# Nanobody variants against a Fat 4 cadherin domain

The target is a cadherin domain of human Protocadherin Fat 4.

Target sequence: GSSHYQAGVPEDAVVGSSVLQVAAADADEGTNADIRYRLQDEGTPFQMDPETGLITVREPLDFEARRQYSLTVQAMDRGVPSLTGRAEALIQLLDVNDNDPVV

Starting nanobody, numbered sequentially like the target: AVQLQASGGGFVQPGGSLRLSCAASGFTLSTYSVGWFRQAPGKEREFVSAIIANGGSTYYADSVKGRFTISRDNSKNTVYLQMNSLRAEDTATYYCAADDNYQVFYRNEELYDYWGQGTQVTVSS

In silico complex, binder last:
Amino acid sequence: GSSHYQAGVPEDAVVGSSVLQVAAADADEGTNADIRYRLQDEGTPFQMDPETGLITVREPLDFEARRQYSLTVQAMDRGVPSLTGRAEALIQLLDVNDNDPVV
Amino acid sequence: AVQLQASGGGFVQPGGSLRLSCAASGFTLSTYSVGWFRQAPGKEREFVSAIIANGGSTYYADSVKGRFTISRDNSKNTVYLQMNSLRAEDTATYYCAADDNYQVFYRNEELYDYWGQGTQVTVSS
């Protein structure tokens, strides 16, 4: 598992597209399998499944409006709130017209 | 067997060009995102470039933008990295990697499932 994730996604990715799975490497073991995930960020076109840690597209993406997002992910043990992990996710949007010749 | 094979490295003078190949066998690369990484001696492996399967969108690290071009030839199950205007700082072992993700690439090496063996690129005056 990484504390810093970096992904690129094209701006025309549809709502519901999977972007990044934040991994709890021991999800299958005991109490640690009860990890809850959340994004601390507001106002982004992304959402996070609190049970799985999967980040998906929530709203249409627009490279012209914003080219990248820096998200903070918190992973918490449901039974022991003082046991928390953090990760940063940098999501860069890809312009679908990147191949246009520009002088 | 499921394999990626990176090849095409060599010795070149500054300003020269090389073309690296990343060929897949045992699986179809056309539905995978492919990334190139490089590692100079004593340094961490760093992201160089990626091409996603959906639409063929490409991305380049700032240090290589404008000099390197990634492309995909699905009829040969191969991804290429054309390296032009090579500099001494480009000297490294180059690796290609594939991830079963149609629309997304990662800069994180640990998120890729398949890796090619490295190919050495040496740029010396």

All structures and binding outcomes here are computed predictions, with no measurements behind them.

## Leucine, glycine and arginine in place of Tyr106, Glu109 and Leu111

Problem: In the binder's CDR3 loop, Tyr106 touches target Ala7 and Leu20 and hydrogen-bonds to Val19's backbone. Glu109 has no steady partner, and Leu111 meets target Tyr5. What happens when all three change?

Solution: Predicted binding is greatly reduced against the starting design, which remains the incumbent. No reliable pose emerges. Lost packing may contribute, but the changes cannot be separated.

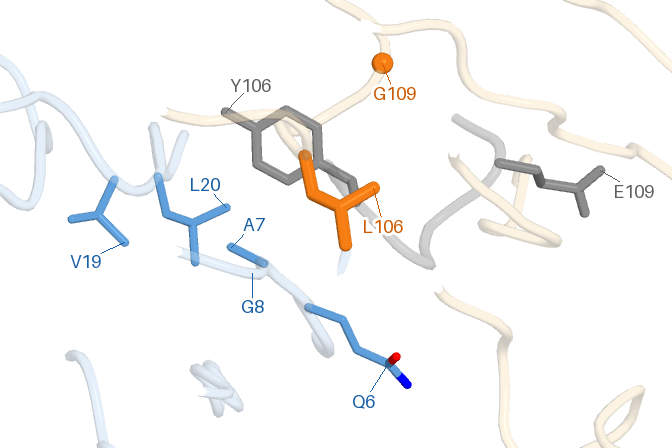
Leucine and glycine in place of Tyr106 and Glu109 near target Ala7 and Leu20, with old side chains gray, new ones orange and target residues blue. Dashes in these pictures mark polar contacts in a single prediction; the text goes by what most predictions agree on, which may be fewer bonds.

## Glutamine in place of Glu110

Problem: CDR3's Glu110 hydrogen-bonds to target Ser2. Can a neutral amide substitute?

Solution: Predicted binding is sharply reduced, and the binder cannot be placed confidently. The negative charge may matter here.

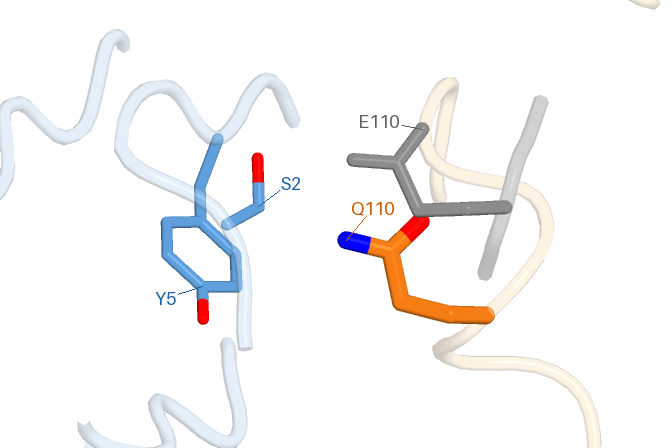
Glutamine in place of Glu110, near target Ser2 and Tyr5.

## Isoleucine in place of Val104

Problem: CDR3's Val104 rests against target strand residues Val9 and Val19. What does one more carbon do?

Solution: It leaves predicted binding greatly reduced and the pose uncertain. The space probably fits valine closely.

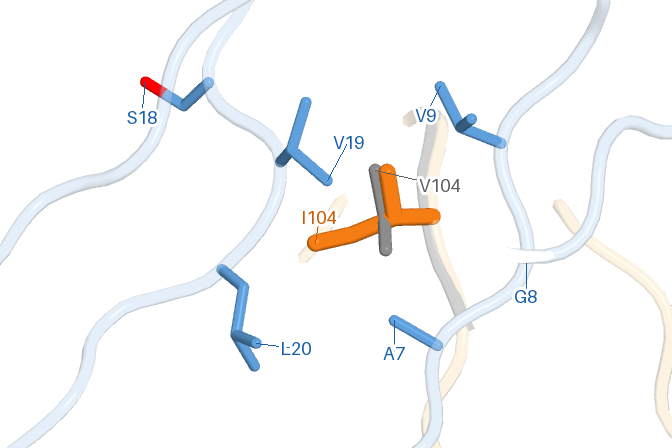
Isoleucine in place of Val104, near target Val9 and Val19.

## Isoleucine in place of Arg107

Problem: CDR3's Arg107 lies along target Gln6, pairs with its backbone, and also hydrogen-bonds to Gln6 and Gln92. How does isoleucine fare?

Solution: Predicted binding is reduced, with no dependable pose. A hydrophobe branching near the backbone may suit these polar neighbours poorly.

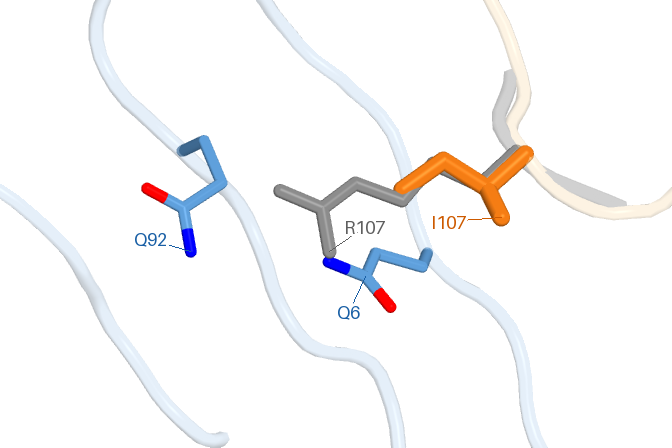
Isoleucine in place of Arg107, near target Gln6 and Gln92.

## Tyrosine in place of Ser57

Problem: In the binder's CDR2, Ser57 only grazes target Leu94. What does a large ring do here?

Solution: Predicted binding is improved, making this variant the incumbent. Tyr57 covers target Pro10, Asp12, Leu94 and Val96 and hydrogen-bonds to Asp12. Burying this mostly nonpolar patch likely outweighs a hydrogen bond lost between binder Arg107 and target Gln6.

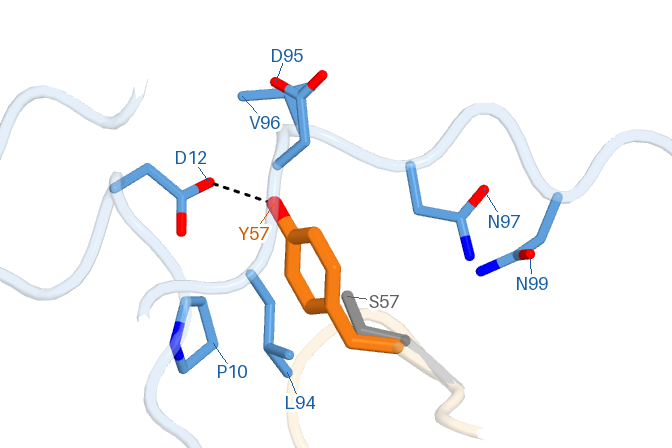
Tyrosine in place of Ser57, near target Pro10, Asp12, Leu94 and Val96.

## Isoleucine in place of Tyr59

Problem: CDR2's Tyr59 leans on target Gln92 and hydrogen-bonds to it. Will a purely nonpolar residue serve?

Solution: Predicted binding is reduced. Ile59 touches target Leu94 instead, apparently too little to replace the Gln92 interactions.

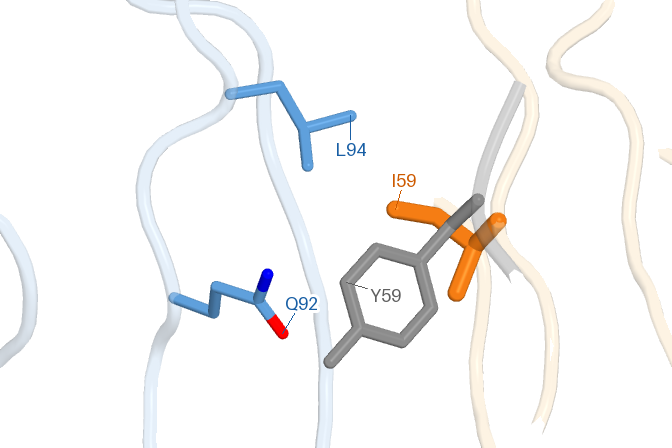
Isoleucine in place of Tyr59, near target Gln92 and Leu94.

## Histidine, leucine and asparagine in place of Tyr106, Arg107 and Glu110

Problem: Binder Tyr106 engages target Ala7, Val19 and Leu20, while Arg107 and Glu110 meet target Gln6 and Ser2, respectively. How does this combination compare?

Solution: The variant's predicted binding is much reduced. His106 retains only Leu20, Leu107 keeps the Gln6 contacts, and Asn110 scarcely reaches Ser2. Binder Val104 gains contact with target Gly8. The losses at 106 and 110 are plausible causes, though neither is isolated.

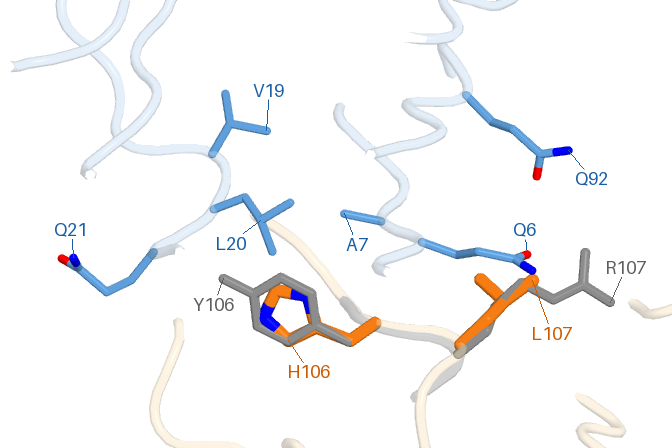
Histidine and leucine in place of Tyr106 and Arg107, near target Gln6 and Leu20.

## Glutamine in place of Phe105

Problem: CDR3's Phe105 contacts target Gly8 and Leu94 and pairs backbones with Gly8. Can a polar side chain do this job?

Solution: Predicted binding is greatly reduced, and the pose is unresolved. Glycine has no side chain, so it probably leaves a flat surface that a ring covers better.

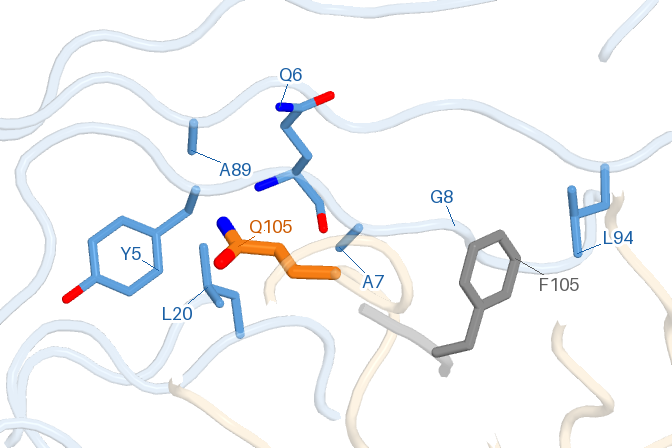
Glutamine in place of Phe105, overlaid on the earlier design's pose near target Gly8 and Leu94.

## Leucine in place of Val104

Problem: Binder Val104 sits against target Val9 and Val19. What if its branch moves outward?

Solution: Predicted binding is sharply reduced, without a trustworthy pose. As with isoleucine, extra bulk is the likely difficulty.

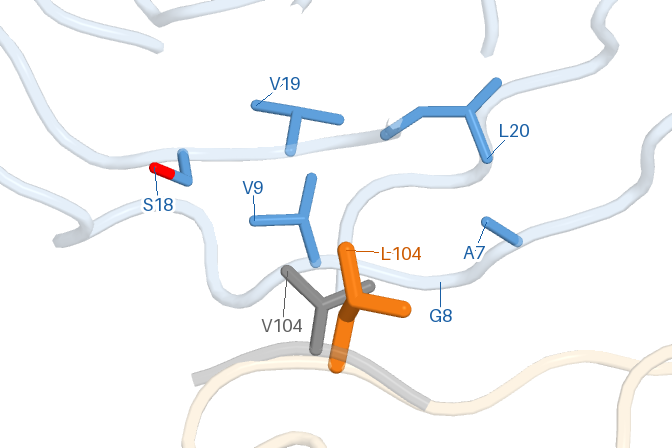
Leucine in place of Val104, near target Val9 and Val19.

## Glutamine in place of Arg107

Problem: The incumbent's Arg107 touches target Gln6 and pairs with its backbone. Does the charge matter?

Solution: Predicted binding is essentially unchanged, and the incumbent stays. Gln107 keeps both interactions, suggesting that the charge is dispensable.

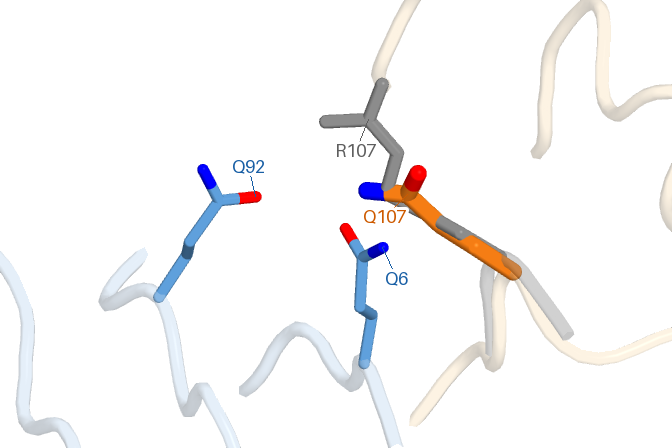
Glutamine in place of Arg107, near target Gln6 and Gln92.

## Isoleucine in place of Tyr57

Problem: Binder Tyr57 spans target Pro10, Leu94 and Val96 and hydrogen-bonds to Asp12. How does a smaller hydrophobe compare?

Solution: With predicted binding about unchanged, the incumbent keeps tyrosine. Ile57 holds only Leu94 and Val96, so nonpolar cover there may be what counts. Elsewhere, binder Gln103 gains target Pro10 and binder Val104 loses target Val19.

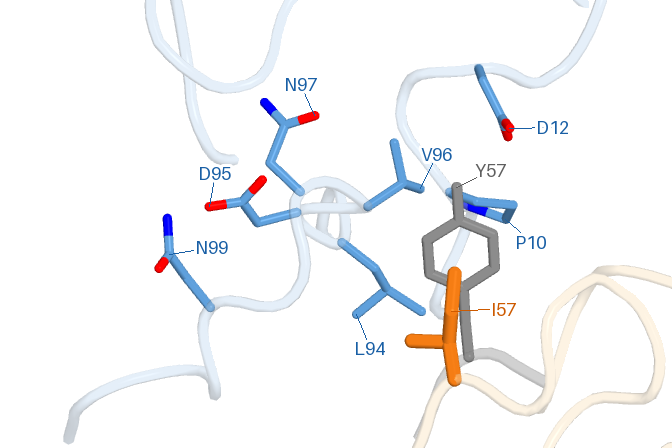
Isoleucine in place of Tyr57, near target Asp12, Leu94 and Val96.

## Tyrosine in place of Phe105

Problem: Binder Phe105 covers target Gly8 and Leu94. What does adding a hydroxyl do?

Solution: Predicted binding is reduced. Tyr105 keeps the old contacts and adds a hydrogen bond to target Gln92, so the contacts do not explain the result.

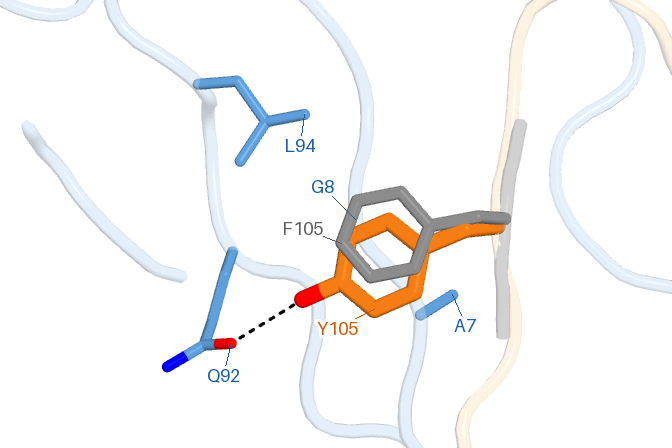
Tyrosine in place of Phe105, near target Gly8, Gln92 and Leu94.

## Arginine in place of Tyr106

Problem: Binder Tyr106 lies against target Ala7 and Leu20 and bonds to Val19's backbone. Can another long hydrogen-bond donor substitute?

Solution: Arginine leaves predicted binding greatly reduced and the placement uncertain. A flexible, charged chain probably replaces the ring poorly on this nonpolar patch.

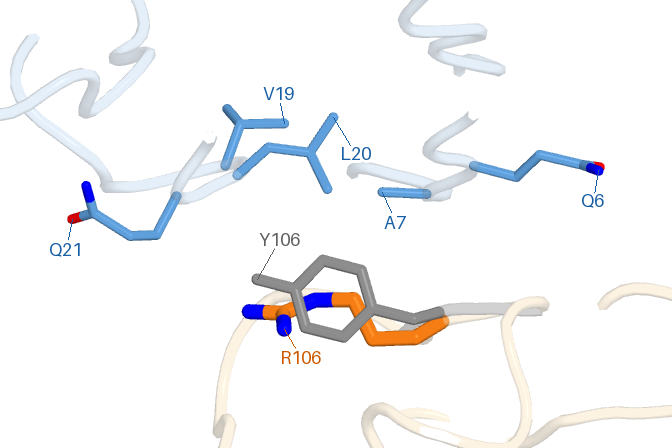
Arginine in place of Tyr106, near target Ala7, Val19 and Leu20.

## Serine, isoleucine and methionine in place of Tyr59, Val104 and Phe105

Problem: These binder residues contact target Gln92, Val9 with Val19, and Gly8 with Leu94, respectively. What follows from changing them together?

Solution: Predicted binding is much reduced, and no convincing pose appears. Ile104 might suffice to explain this, given its earlier effect alone.

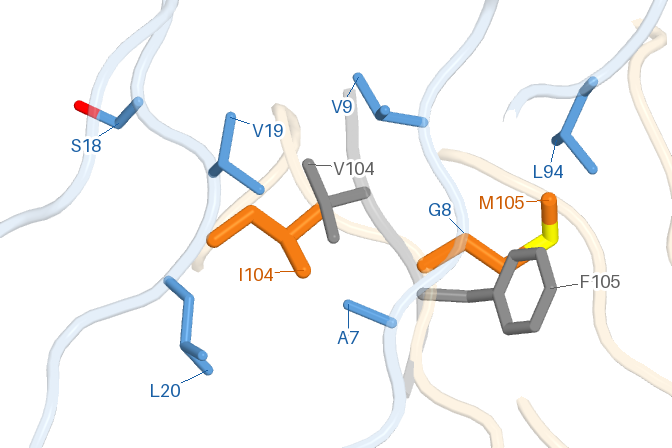
Isoleucine and methionine in place of Val104 and Phe105, overlaid on the earlier design's pose near target Gly8, Val9 and Val19.

## Tryptophan in place of Leu111

Problem: CDR3's Leu111 rests on target Tyr5. How does an aromatic partner fare?

Solution: Predicted binding is sharply reduced, with no reliable placement. The double ring may be too bulky.

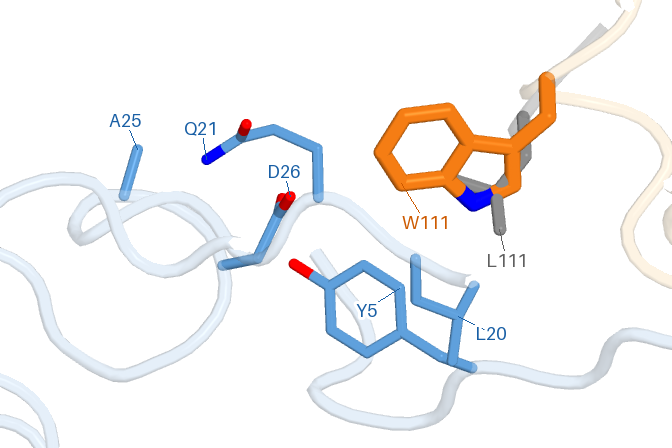
Tryptophan in place of Leu111, near target Tyr5 and Leu20.

## Threonine, histidine and tyrosine in place of Ser33, Asp99 and Gln103

Problem: Binder Ser33 (CDR1) and Asp99 (CDR3) lack steady target contacts, while Gln103 (CDR3) hydrogen-bonds to target Ser17. What is the combined effect?

Solution: Predicted binding is improved, and all three changes enter the incumbent. Thr33 and His99 still lack steady contacts, and Tyr103 touches Ser17 without the bond. Binder Asn101 gains a hydrogen bond to target Ser18's backbone, and Arg107 regains one to target Gln6. The loop may have shifted, but no single change can be credited.

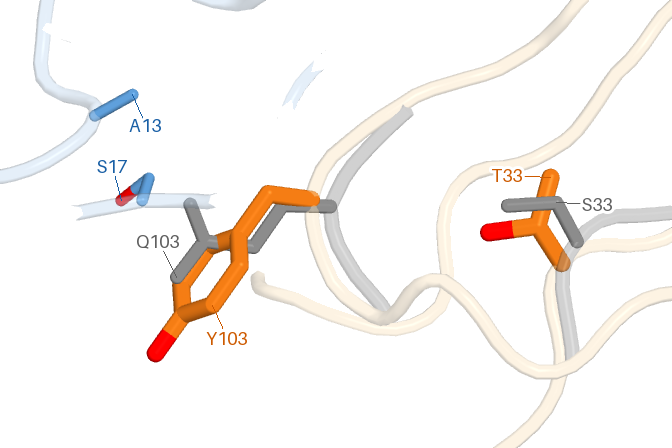
Tyrosine and threonine in place of Gln103 and Ser33, with target Ala13 and Ser17.

## Tyrosine in place of Val104

Problem: Binder Val104 contacts target Val9 and Val19. What happens with a ring here?

Solution: Predicted binding is greatly reduced. Tyr104 leaves Val9, touches target Ser18, Val19 and Leu20, and bonds to Gln21's backbone. Binder Tyr57, Tyr59 and Asn101 all lose contacts, suggesting that the ring pushes the interface out of position.

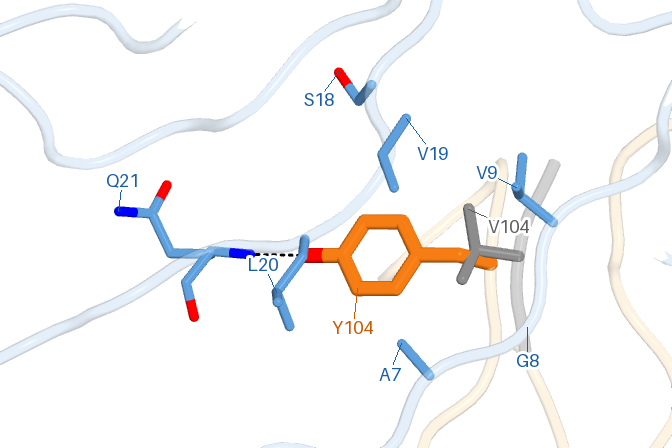
Tyrosine in place of Val104, near target Val9, Val19 and Gln21.

## Glutamine in place of Tyr103

Problem: The incumbent's Tyr103 rests against target Ser17. What does restoring glutamine do?

Solution: Predicted binding is improved, and this variant becomes the incumbent. Gln103 recovers the Ser17 hydrogen bond, which probably suits that small polar residue better. The earlier gain therefore seems to come from Thr33, His99 or both.

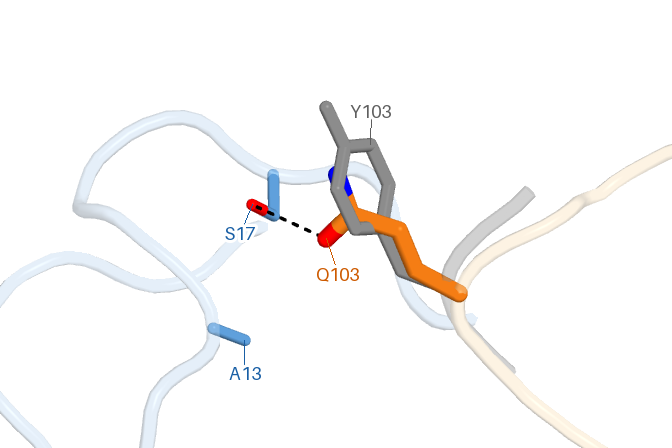
Glutamine in place of Tyr103, near target Ala13 and Ser17.

## Leucine in place of Tyr106

Problem: Binder Tyr106 still meets target Ala7, Leu20 and the Val19 backbone. How does leucine fare as a lone change?

Solution: Predicted binding is greatly reduced, and the pose is uncertain. Leucine is nonpolar but lacks the ring and hydroxyl that this site appears to favor.

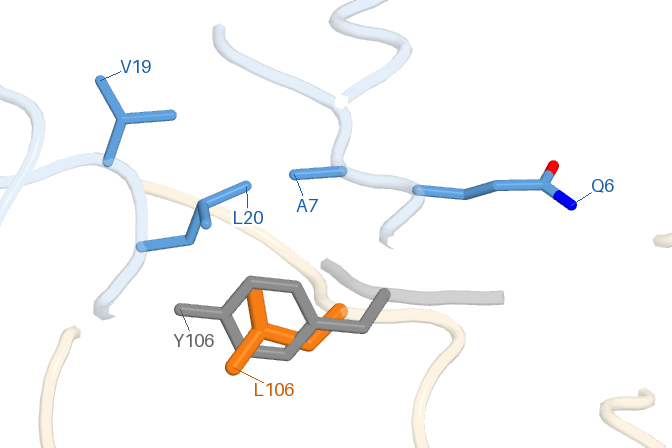
Leucine in place of Tyr106, near target Ala7, Val19 and Leu20.

## The final design and what the target wants

The best design has threonine in place of Ser33, tyrosine in place of Ser57 and histidine in place of Asp99. Its predicted binding is greatly improved over the start, and its interface is modelled with confidence.

Final sequence: AVQLQASGGGFVQPGGSLRLSCAASGFTLSTYTVGWFRQAPGKEREFVSAIIANGGYTYYADSVKGRFTISRDNSKNTVYLQMNSLRAEDTATYYCAAHDNYQVFYRNEELYDYWGQGTQVTVSS

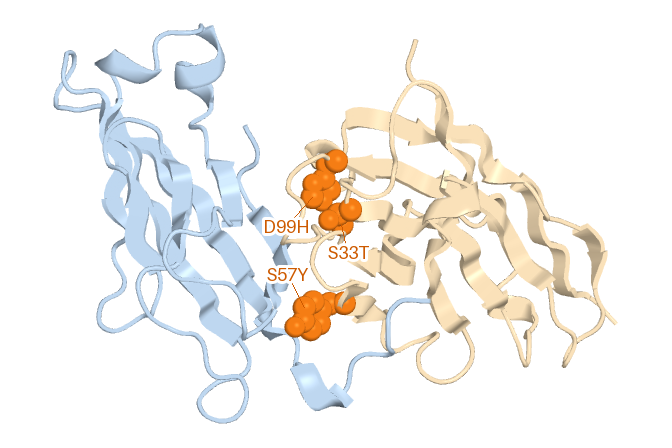
The final complex, with the target pale blue, the binder pale orange and side chains that differ from the start as orange spheres.

The predictions favor a CDR3 that runs along the target's strand, with binder residues 105 and 107 pairing backbones with target Gly8 and Gln6. The preferred binder side chains are hydrogen-bonding glutamine at 103, compact valine at 104, phenylalanine at 105, tyrosine at 106, charged glutamate at 110 and leucine at 111. Position 107 accepts arginine or glutamine.

In CDR2, they favor tyrosine or isoleucine at 57 to cover the patch around target Val96, and tyrosine at 59 to bond with target Gln92. Binder Thr33 and His99, tested only together, appear to help indirectly.

The changes to avoid, on these predictions, are extra bulk at 104 or 111, replacement of the aromatic residues at 105 or 106, isoleucine at 59 or 107, and loss of the charge at 110.